Substitutions in a minibinder designed against Aeoliella L-carnitine dehydrogenase

The target is L-carnitine dehydrogenase from Aeoliella, possibly a single domain of it. Its site comprises helices, neighboring strands and loops, and is approached by an 80-residue helical minibinder. All structures and effects on binding are computed rather than measured.

Target sequence: MLLKPSIEQIKQLPHTYEADIPSDYLDEMGHMNVMWYTHLYGQGIRGFLNSVGFDRQYIEEQRCGTFALEKHVRYLSEVRVGENVAVYTRLVDCNGRLYHLMQYLVNETQQKLASTMETVSAHVDLNHRRMAEMPPHLTEAFEATAATHAELDWKSATCGVMGIR

Starting binder: GNDRAEQALLELLDFLYQNADDELGKEFLRRYNKFMKKGGDDADYRKFLEDFFSENGDFMSDDQKDFFEDFMEEVFERLR

Co-folded model of the target and the binder:
């Protein structure tokens, strides 16, 4: 929370999910509950994982998946029915078993940062139910993405107490 | 209490989006939204999960079903 990137900075990242907010995401008071934030961020994580080759085919063929170990969310501004939102995803760090993401929920209609989600996640062998090392090609794809995102000259706004090191 | 069960359900929703077909996550969320509007006790959480699994299990791999079953048992333990 000490650092809040601008919308212009966040848009240097690819967005990994985009949606218009339907009325059923909001309660009678006009507030979106945590389950719908989880939905938006979950779709954003899926989009990110697809982009690095951690897709449905990988999961099925390798019998591996991913599991969130820690999450930290901030709610910064409200969203309204009919507004367009997008999730931008930055890979902060990775190490072959764990990866550290920062996600930004941008209200594209208002050009405001609505929320952030910081996550530390593990690569998991679903068959044996334990953390497992990624194969080299997947580790390399994560590392290339992290290097690209590290070239951005702004801070991710991480909470300061999460990481993989 | 119910807060611990709700946290476990959020973890299951994350699992579905990250590892399964995103239509499963959406269906889980639609059912959960209705469930929350009605309110309920611990037995209602159990029934919700059992109904979801019985009606949607065919869209999961065997590994995903095993994970889902473990999540169900964990939720039931948190409700005890």
């Amino acid at each position: 929370m000490l650092l809040k990137p601008s919308i212009e900075q966040i848009k240097q990242l690819p967005h990994t999910y985009e949606a218009d907010i339907p009325s059923d995401y909001l309660d009678e008071m006009g507030h979106m509950n945590v389950m719908w934030y989880t939905h938006l961020y979950g779709q954003g994580i899926r989009g990110f994982l697809n982009s690095v080759g951690f897709d449905r085919q990988y999961i099925e063929e390798q019998r591996c998946g991913t599991f969130a170990l820690e999450k930290h969310v901030r709610y910064l501004s409200e969203v309204r029915v009919g507004e367009n939102v997008a999730v931008y995803t930055r890979l902060v760090d990775c190490n072959g078993r764990l990866y550290h993401l920062m996600q930004y929920l941008v209200n594209e209609t208002q050009q405001k940062l609505a929320s952030t989600m910081e996550t530390v996640s593990a690569h998991v062998d679903l068959n044996h139910r334990r953390m497992a090392e990624m194969p080299p090609h997947l580790t390399e794809a994560f590392e290339a993405t992290a290097a690209t995102h590290a070239e951005l000259d702004w801070k991710s706004a991480t909470c300061g107490v999460m990481g993989i090191r | 209490g119910n807060d611990r069960a709700e946290q476990a359900l959020l973890e299951l929703l994350d699992f579905l989006y990250q590892n399964a077909d995103d239509e499963l996550g959406k269906e889980f969320l639609r059912r959960y939204n209705k469930f929350m509007k009605k309110g309920g006790d611990d037995a209602d959480y159990r029934k919700f999960l059992e109904d979801f699994f019985s009606e949607n299990g065919d869209f999961m791999s065997d590994d995903q079903k095993d994970f889902f079953e473990d999540f169900m048992e964990e939720v039931f333990e948190r409700l005890r």

Candidate 1, D22Q in helix 2, ranks higher than the starting design and becomes the running best. Binder Asp22 hydrogen-bonds to target Gln43, whereas the glutamine only grazes Gln43 and Arg46. These looser contacts do not explain the gain, although binder Phe15 newly meets target Phe67.

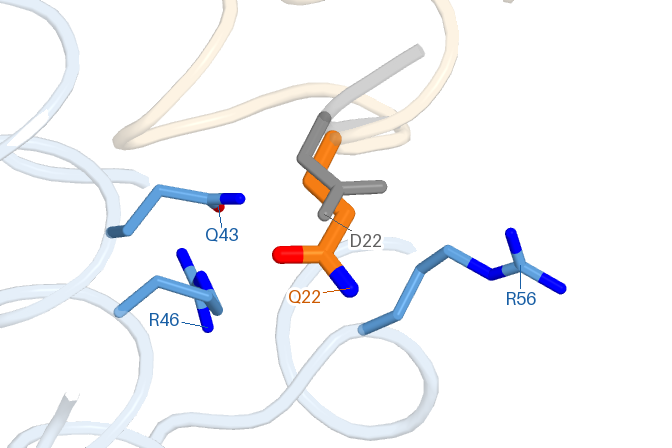
D22Q, with the old side chain gray, the new one orange, and target Gln43, Arg46 and Arg56 blue. Throughout, dashed lines are the polar contacts of just the one model drawn; only those that persist from model to model count as bonds in the text.

Candidate 2, D14E/D21P/L29F/S61I, is a better predicted binder, and all four substitutions are carried forward. In helix 1, Glu14 keeps the salt bridge to target Lys71. In helix 2, Phe29 adds target Tyr25 to the leucine's partners, Met35, Trp36 and His39. In the binder's loops, Pro21 rests against target Arg56 without the former salt bridge, and Ile61 reaches target Glu60 and Arg63, where serine has no stable contact. Added packing may be responsible, but no substitution is isolated.

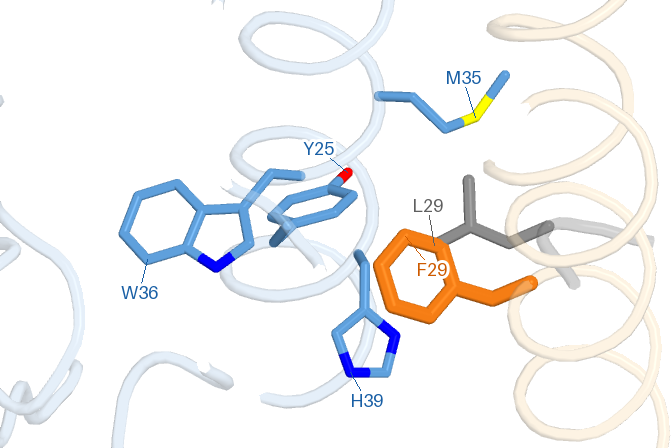
L29F beside target Tyr25, Met35, Trp36 and His39.

Candidate 3, L10I in helix 1, leaves predicted affinity essentially unchanged and is not kept. Both isomers lie against target Val34 and Met35, and isoleucine also reaches Thr38. This nonpolar patch appears to accept either shape.

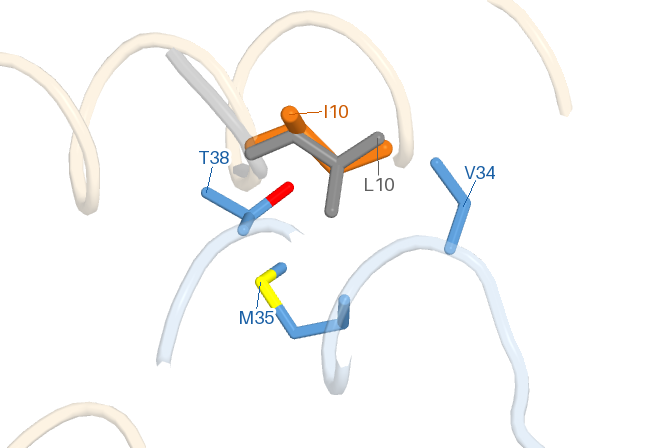
L10I with target Val34, Met35 and Thr38.

Candidate 4, L13F/E14K/F15L/Y17Q, ranks far lower than the running best. The binder cannot be placed reliably, so its new contacts are unknown. All four positions lie in helix 1, where Leu13 ordinarily touches target Met35, Thr38 and His39, and Tyr17 hydrogen-bonds to that histidine. Placing a positive charge opposite target Lys71 is one plausible cause.

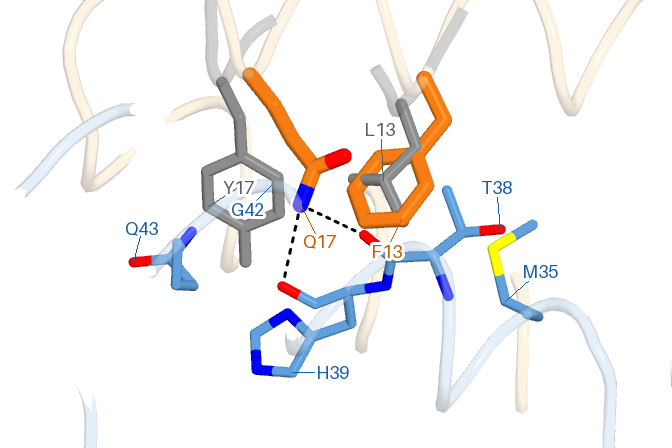
Y17Q and L13F near target Met35, Thr38, His39, Gly42 and Gln43.

Candidate 5, L13F/Y32F/Q64K/F67I, is strongly disfavored by the calculation. Binder Phe13 and Phe32 keep their predecessors' partners, including target Met35, but the binder shifts. In helix 4, Lys64 remains peripheral, while Ile67 retains target Leu126 and loses target Phe67 and Arg129. A ring at binder position 13 may displace helix 1, though the helix 4 changes could also matter.

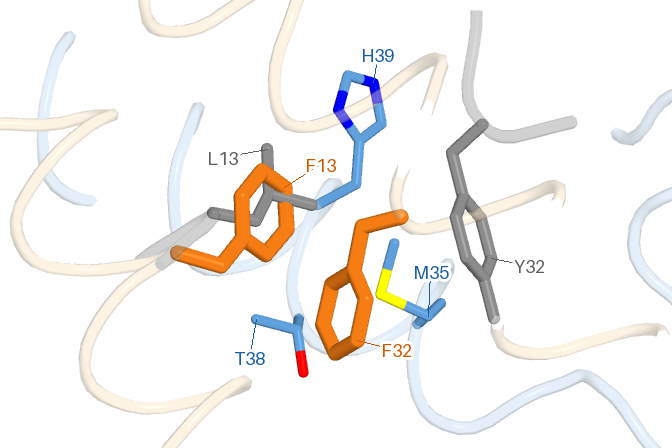
L13F and Y32F with target Met35, Thr38 and His39.

Candidate 6, F15Y/F29L/D66A/F67Y, is predicted to weaken binding. Binder Tyr15 and Leu29 preserve the existing contacts, and Ala66 forms a backbone hydrogen bond to target Arg129. Binder Tyr67 still meets target Phe67 but leaves Leu126 and Arg129. A hydrogen bond that Gln22 makes to target Gln43 in the running best also disappears, so several losses may contribute.

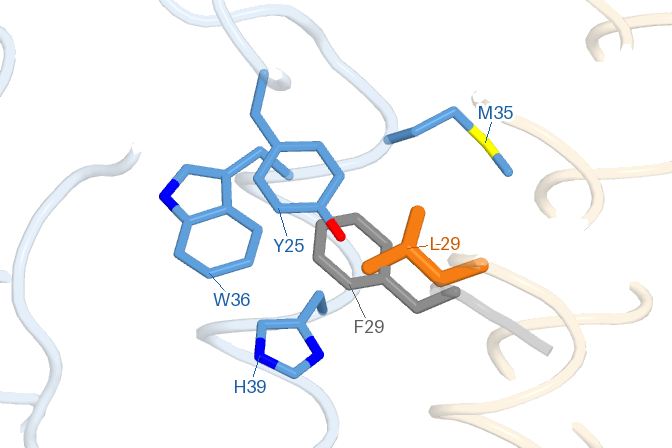
F29L among target Tyr25, Met35, Trp36 and His39.

Candidate 7, L10G/F29M/Y32H/F67Y, is a poorer predicted binder. Glycine at binder position 10 gives up target Val34 and Met35 and generally destabilizes helices. Binder Met29 loses target Tyr25, binder His32 stays on target Met35, and binder Tyr67 loses target Phe67. Thinner hydrophobic coverage is a likely explanation.

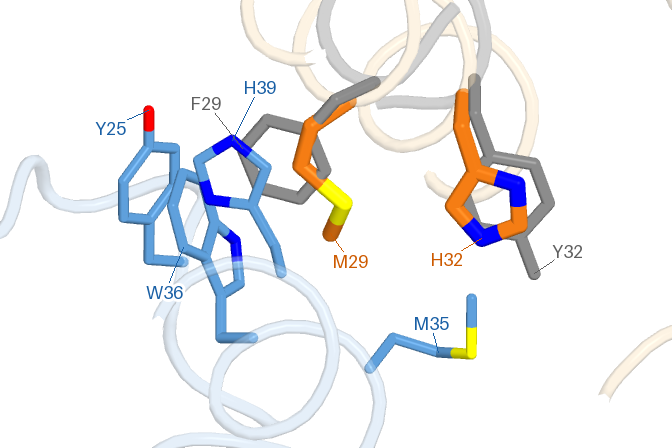
F29M and Y32H with target Tyr25, Met35, Trp36 and His39.

For candidate 8, E14Y/Y17I/Q22L/F67Y, predicted affinity is much lower. No dependable arrangement of the complex emerges. The first three substitutions remove the binder groups that pair with target Lys71, His39 and Gln43, respectively, suggesting that this polar stretch is poorly served by largely hydrophobic replacements.

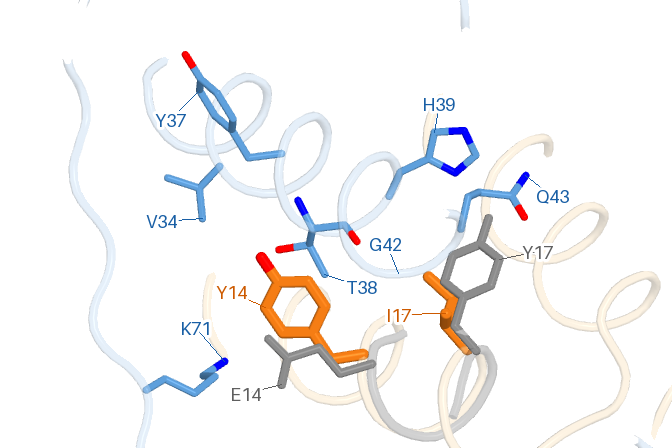
Y17I and E14Y, superposed on the earlier design's pose, with target Val34, Tyr37, Thr38, His39, Gly42, Gln43 and Lys71.

Candidate 9, L13W/M36H/Q64F/F67L, ranks far lower. Binder Trp13 exchanges target Met35 for Gly42, and binder Tyr17, one turn away, leaves target His39 and hydrogen-bonds to Gln43. The indole may crowd its neighbor. Binder Leu67 also loses target Phe67. New contacts from binder His36 to target Asn33 and Met35, and from binder Phe64 to target Leu126, do not compensate.

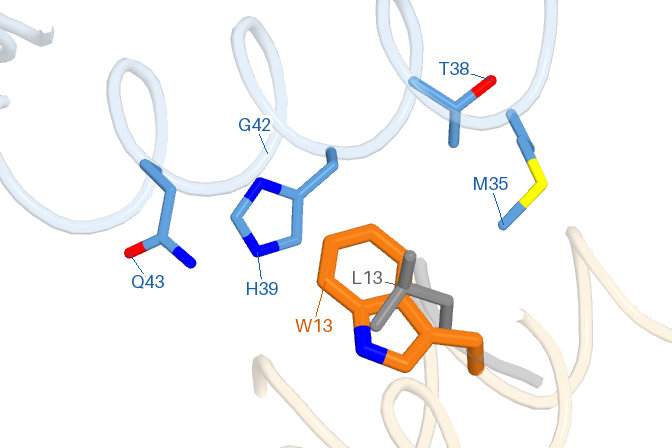
L13W beside target Met35, Thr38, His39, Gly42 and Gln43.

Candidate 10, L13I, ranks level with the running best, which stands. The isoleucine retains target Met35 and Thr38 but loses His39, while binder Leu10 picks up Thr38. An aliphatic side chain of leucine's size seems sufficient here, even without touching the histidine.

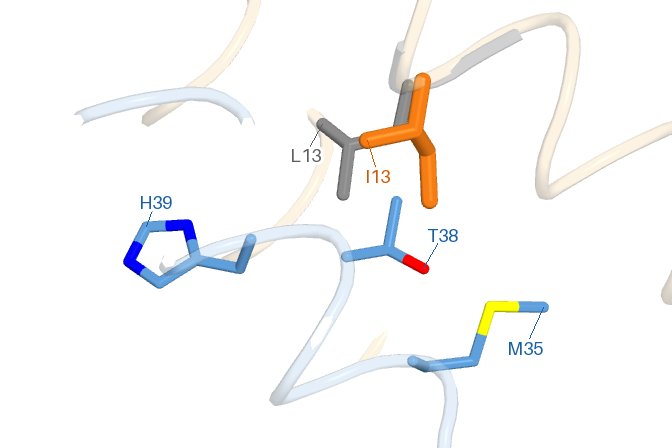
L13I with target Met35, Thr38 and His39.

Candidate 11, E6P/L10F/N33D/F67T, is predicted to weaken binding greatly. Binder position 6 has no stable target contact before or after, but proline could distort helix 1. Binder Phe10 still covers target Val34 and Met35, and binder position 33 moves from target Tyr25 to Trp36. Binder Thr67 replaces aromatic packing with a backbone hydrogen bond to target Arg129. The contacts single out no cause.

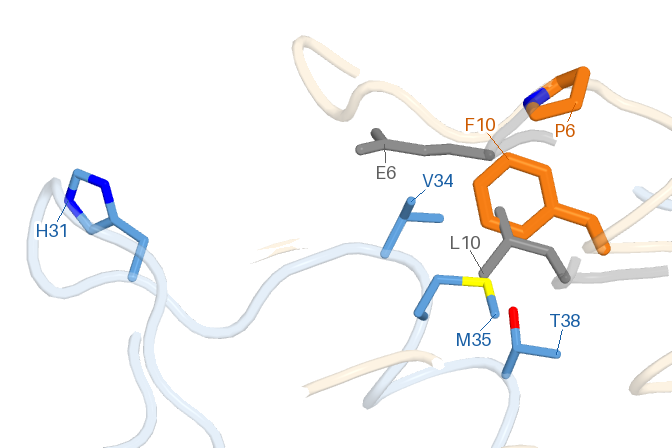
L10F and E6P near target His31, Val34, Met35 and Thr38.

Candidate 12, L9S/L10I/Q18F/F59L, is neither favored nor disfavored and is set aside. In helix 1, Phe18 keeps the glutamine's backbone hydrogen bond to target Arg46 and adds packing against target Ile45, Thr66, Phe67 and Ala68. The other substitutions alter contacts little, while binder Phe67 loses target Leu126. A broader footprint at one position thus need not improve the prediction.

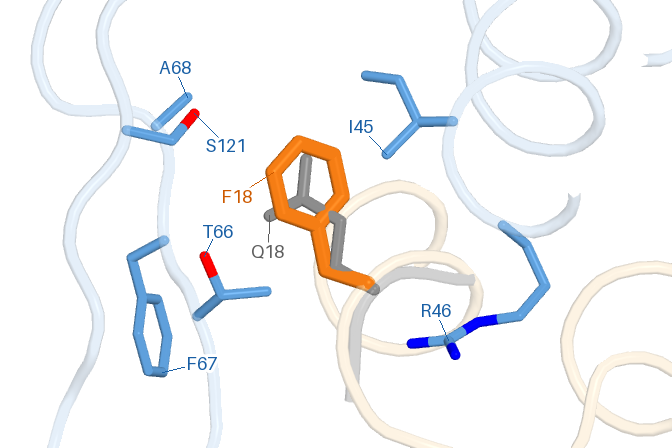
Q18F with target Ile45, Arg46, Thr66, Phe67, Ala68 and Ser121.

With candidate 13, E6L/I61L/D63E/F67N, predicted affinity is about the same, and the running best is retained. Binder Leu6 only brushes target Met35, Leu61 keeps the isoleucine's partners, and binder Glu63 preserves the salt bridge to target Arg63. Binder Asn67 hydrogen-bonds to target Arg129 and the Leu126 backbone, which may offset the lost ring.

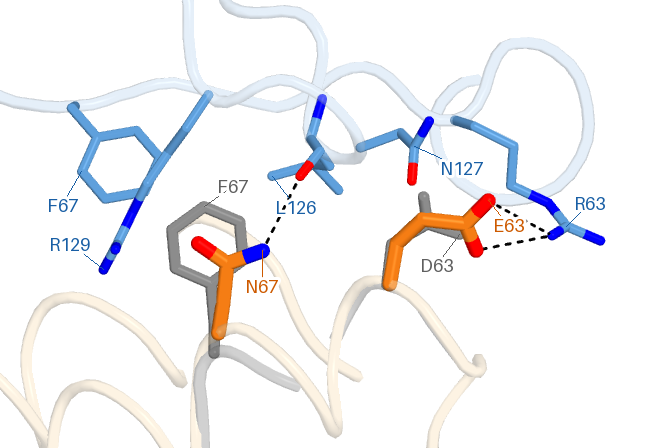
D63E and F67N with target Arg63, Phe67, Leu126, Asn127 and Arg129.

Candidate 14, Y17D/Q18T/Y32F/F67M, is predicted to strengthen binding and becomes the running best. Binder Asp17 hydrogen-bonds to both target His39 and Gln43, whereas the tyrosine bonds only to His39 of that pair. Binder Thr18 adds packing against target Gly42 and Ile45. Binder Phe32 stays on target Met35, and Met67 holds target Phe67 and Arg129 but not Leu126. Short polar side chains may fit closely against the target helix, though the gain belongs to the whole set.

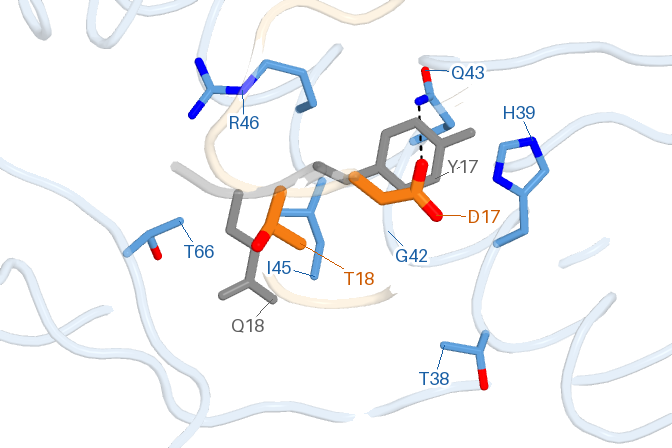
Y17D and Q18T with target Thr38, His39, Gly42, Gln43, Ile45, Arg46 and Thr66.

Candidate 15, E14L/F15A/P21T/G25A, is a much poorer predicted binder than this new running best. Its position on the target is unresolved. Leucine cannot replace the salt bridge from binder Glu14 to target Lys71, and Ala15 lacks the ring that meets target Phe67. Either loss could loosen helix 1, although the changes in the following loop and helix 2 cannot be excluded.

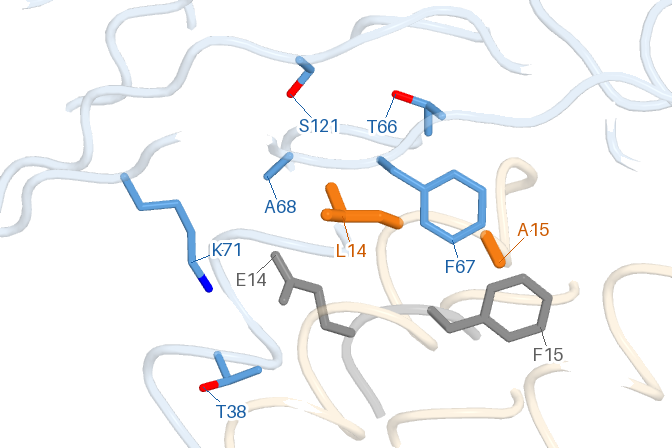
E14L and F15A, superposed on the earlier design's pose, with target Thr38, Thr66, Phe67, Ala68, Lys71 and Ser121.

The overall best is candidate 14, which ranks far higher than the starting design and has a confidently predicted interface. It carries D14E/Y17D/Q18T/D21P/D22Q/L29F/Y32F/S61I/F67M.

Final binder: GNDRAEQALLELLEFLDTNAPQELGKEFFRRFNKFMKKGGDDADYRKFLEDFFSENGDFMIDDQKDMFEDFMEEVFERLR

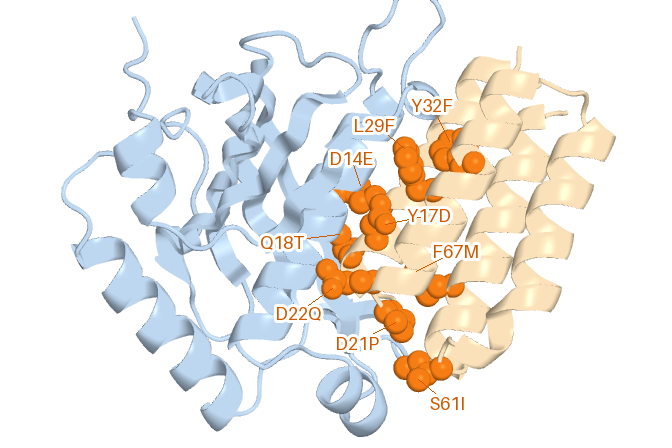
The final complex, with the target pale blue, the binder pale orange, and side chains differing from the start as orange spheres.

The predictions favor an interface centered on binder helix 1. Positions 10 and 13 suit leucine or isoleucine against target Val34, Met35 and Thr38. Position 14 suits an acid facing target Lys71, and binder Phe15 supplies a ring against target Phe67. Binder Asp17, Thr18 and Gln22 match the stretch from target His39 to Arg46 with hydrogen bonds and close packing. In helix 2, Phe29 and Phe32 cover the surface around target Met35. Binder Ile61 lies against target Glu60 and Arg63, and acids at binder positions 63 and 70 pair with target Arg63 and Arg129. Binder position 67 accommodates phenylalanine, methionine or asparagine in the combinations tested.

The predictions disfavor every candidate that removes the acid at binder position 14 or puts an aromatic ring at 13. They also disfavor those with proline at 6, glycine or phenylalanine at 10, glutamine or isoleucine at 17, or tyrosine, isoleucine, leucine or threonine at 67. Each of these occurs alongside other substitutions, so the recurring patterns at 13 and 14 are the firmest warnings.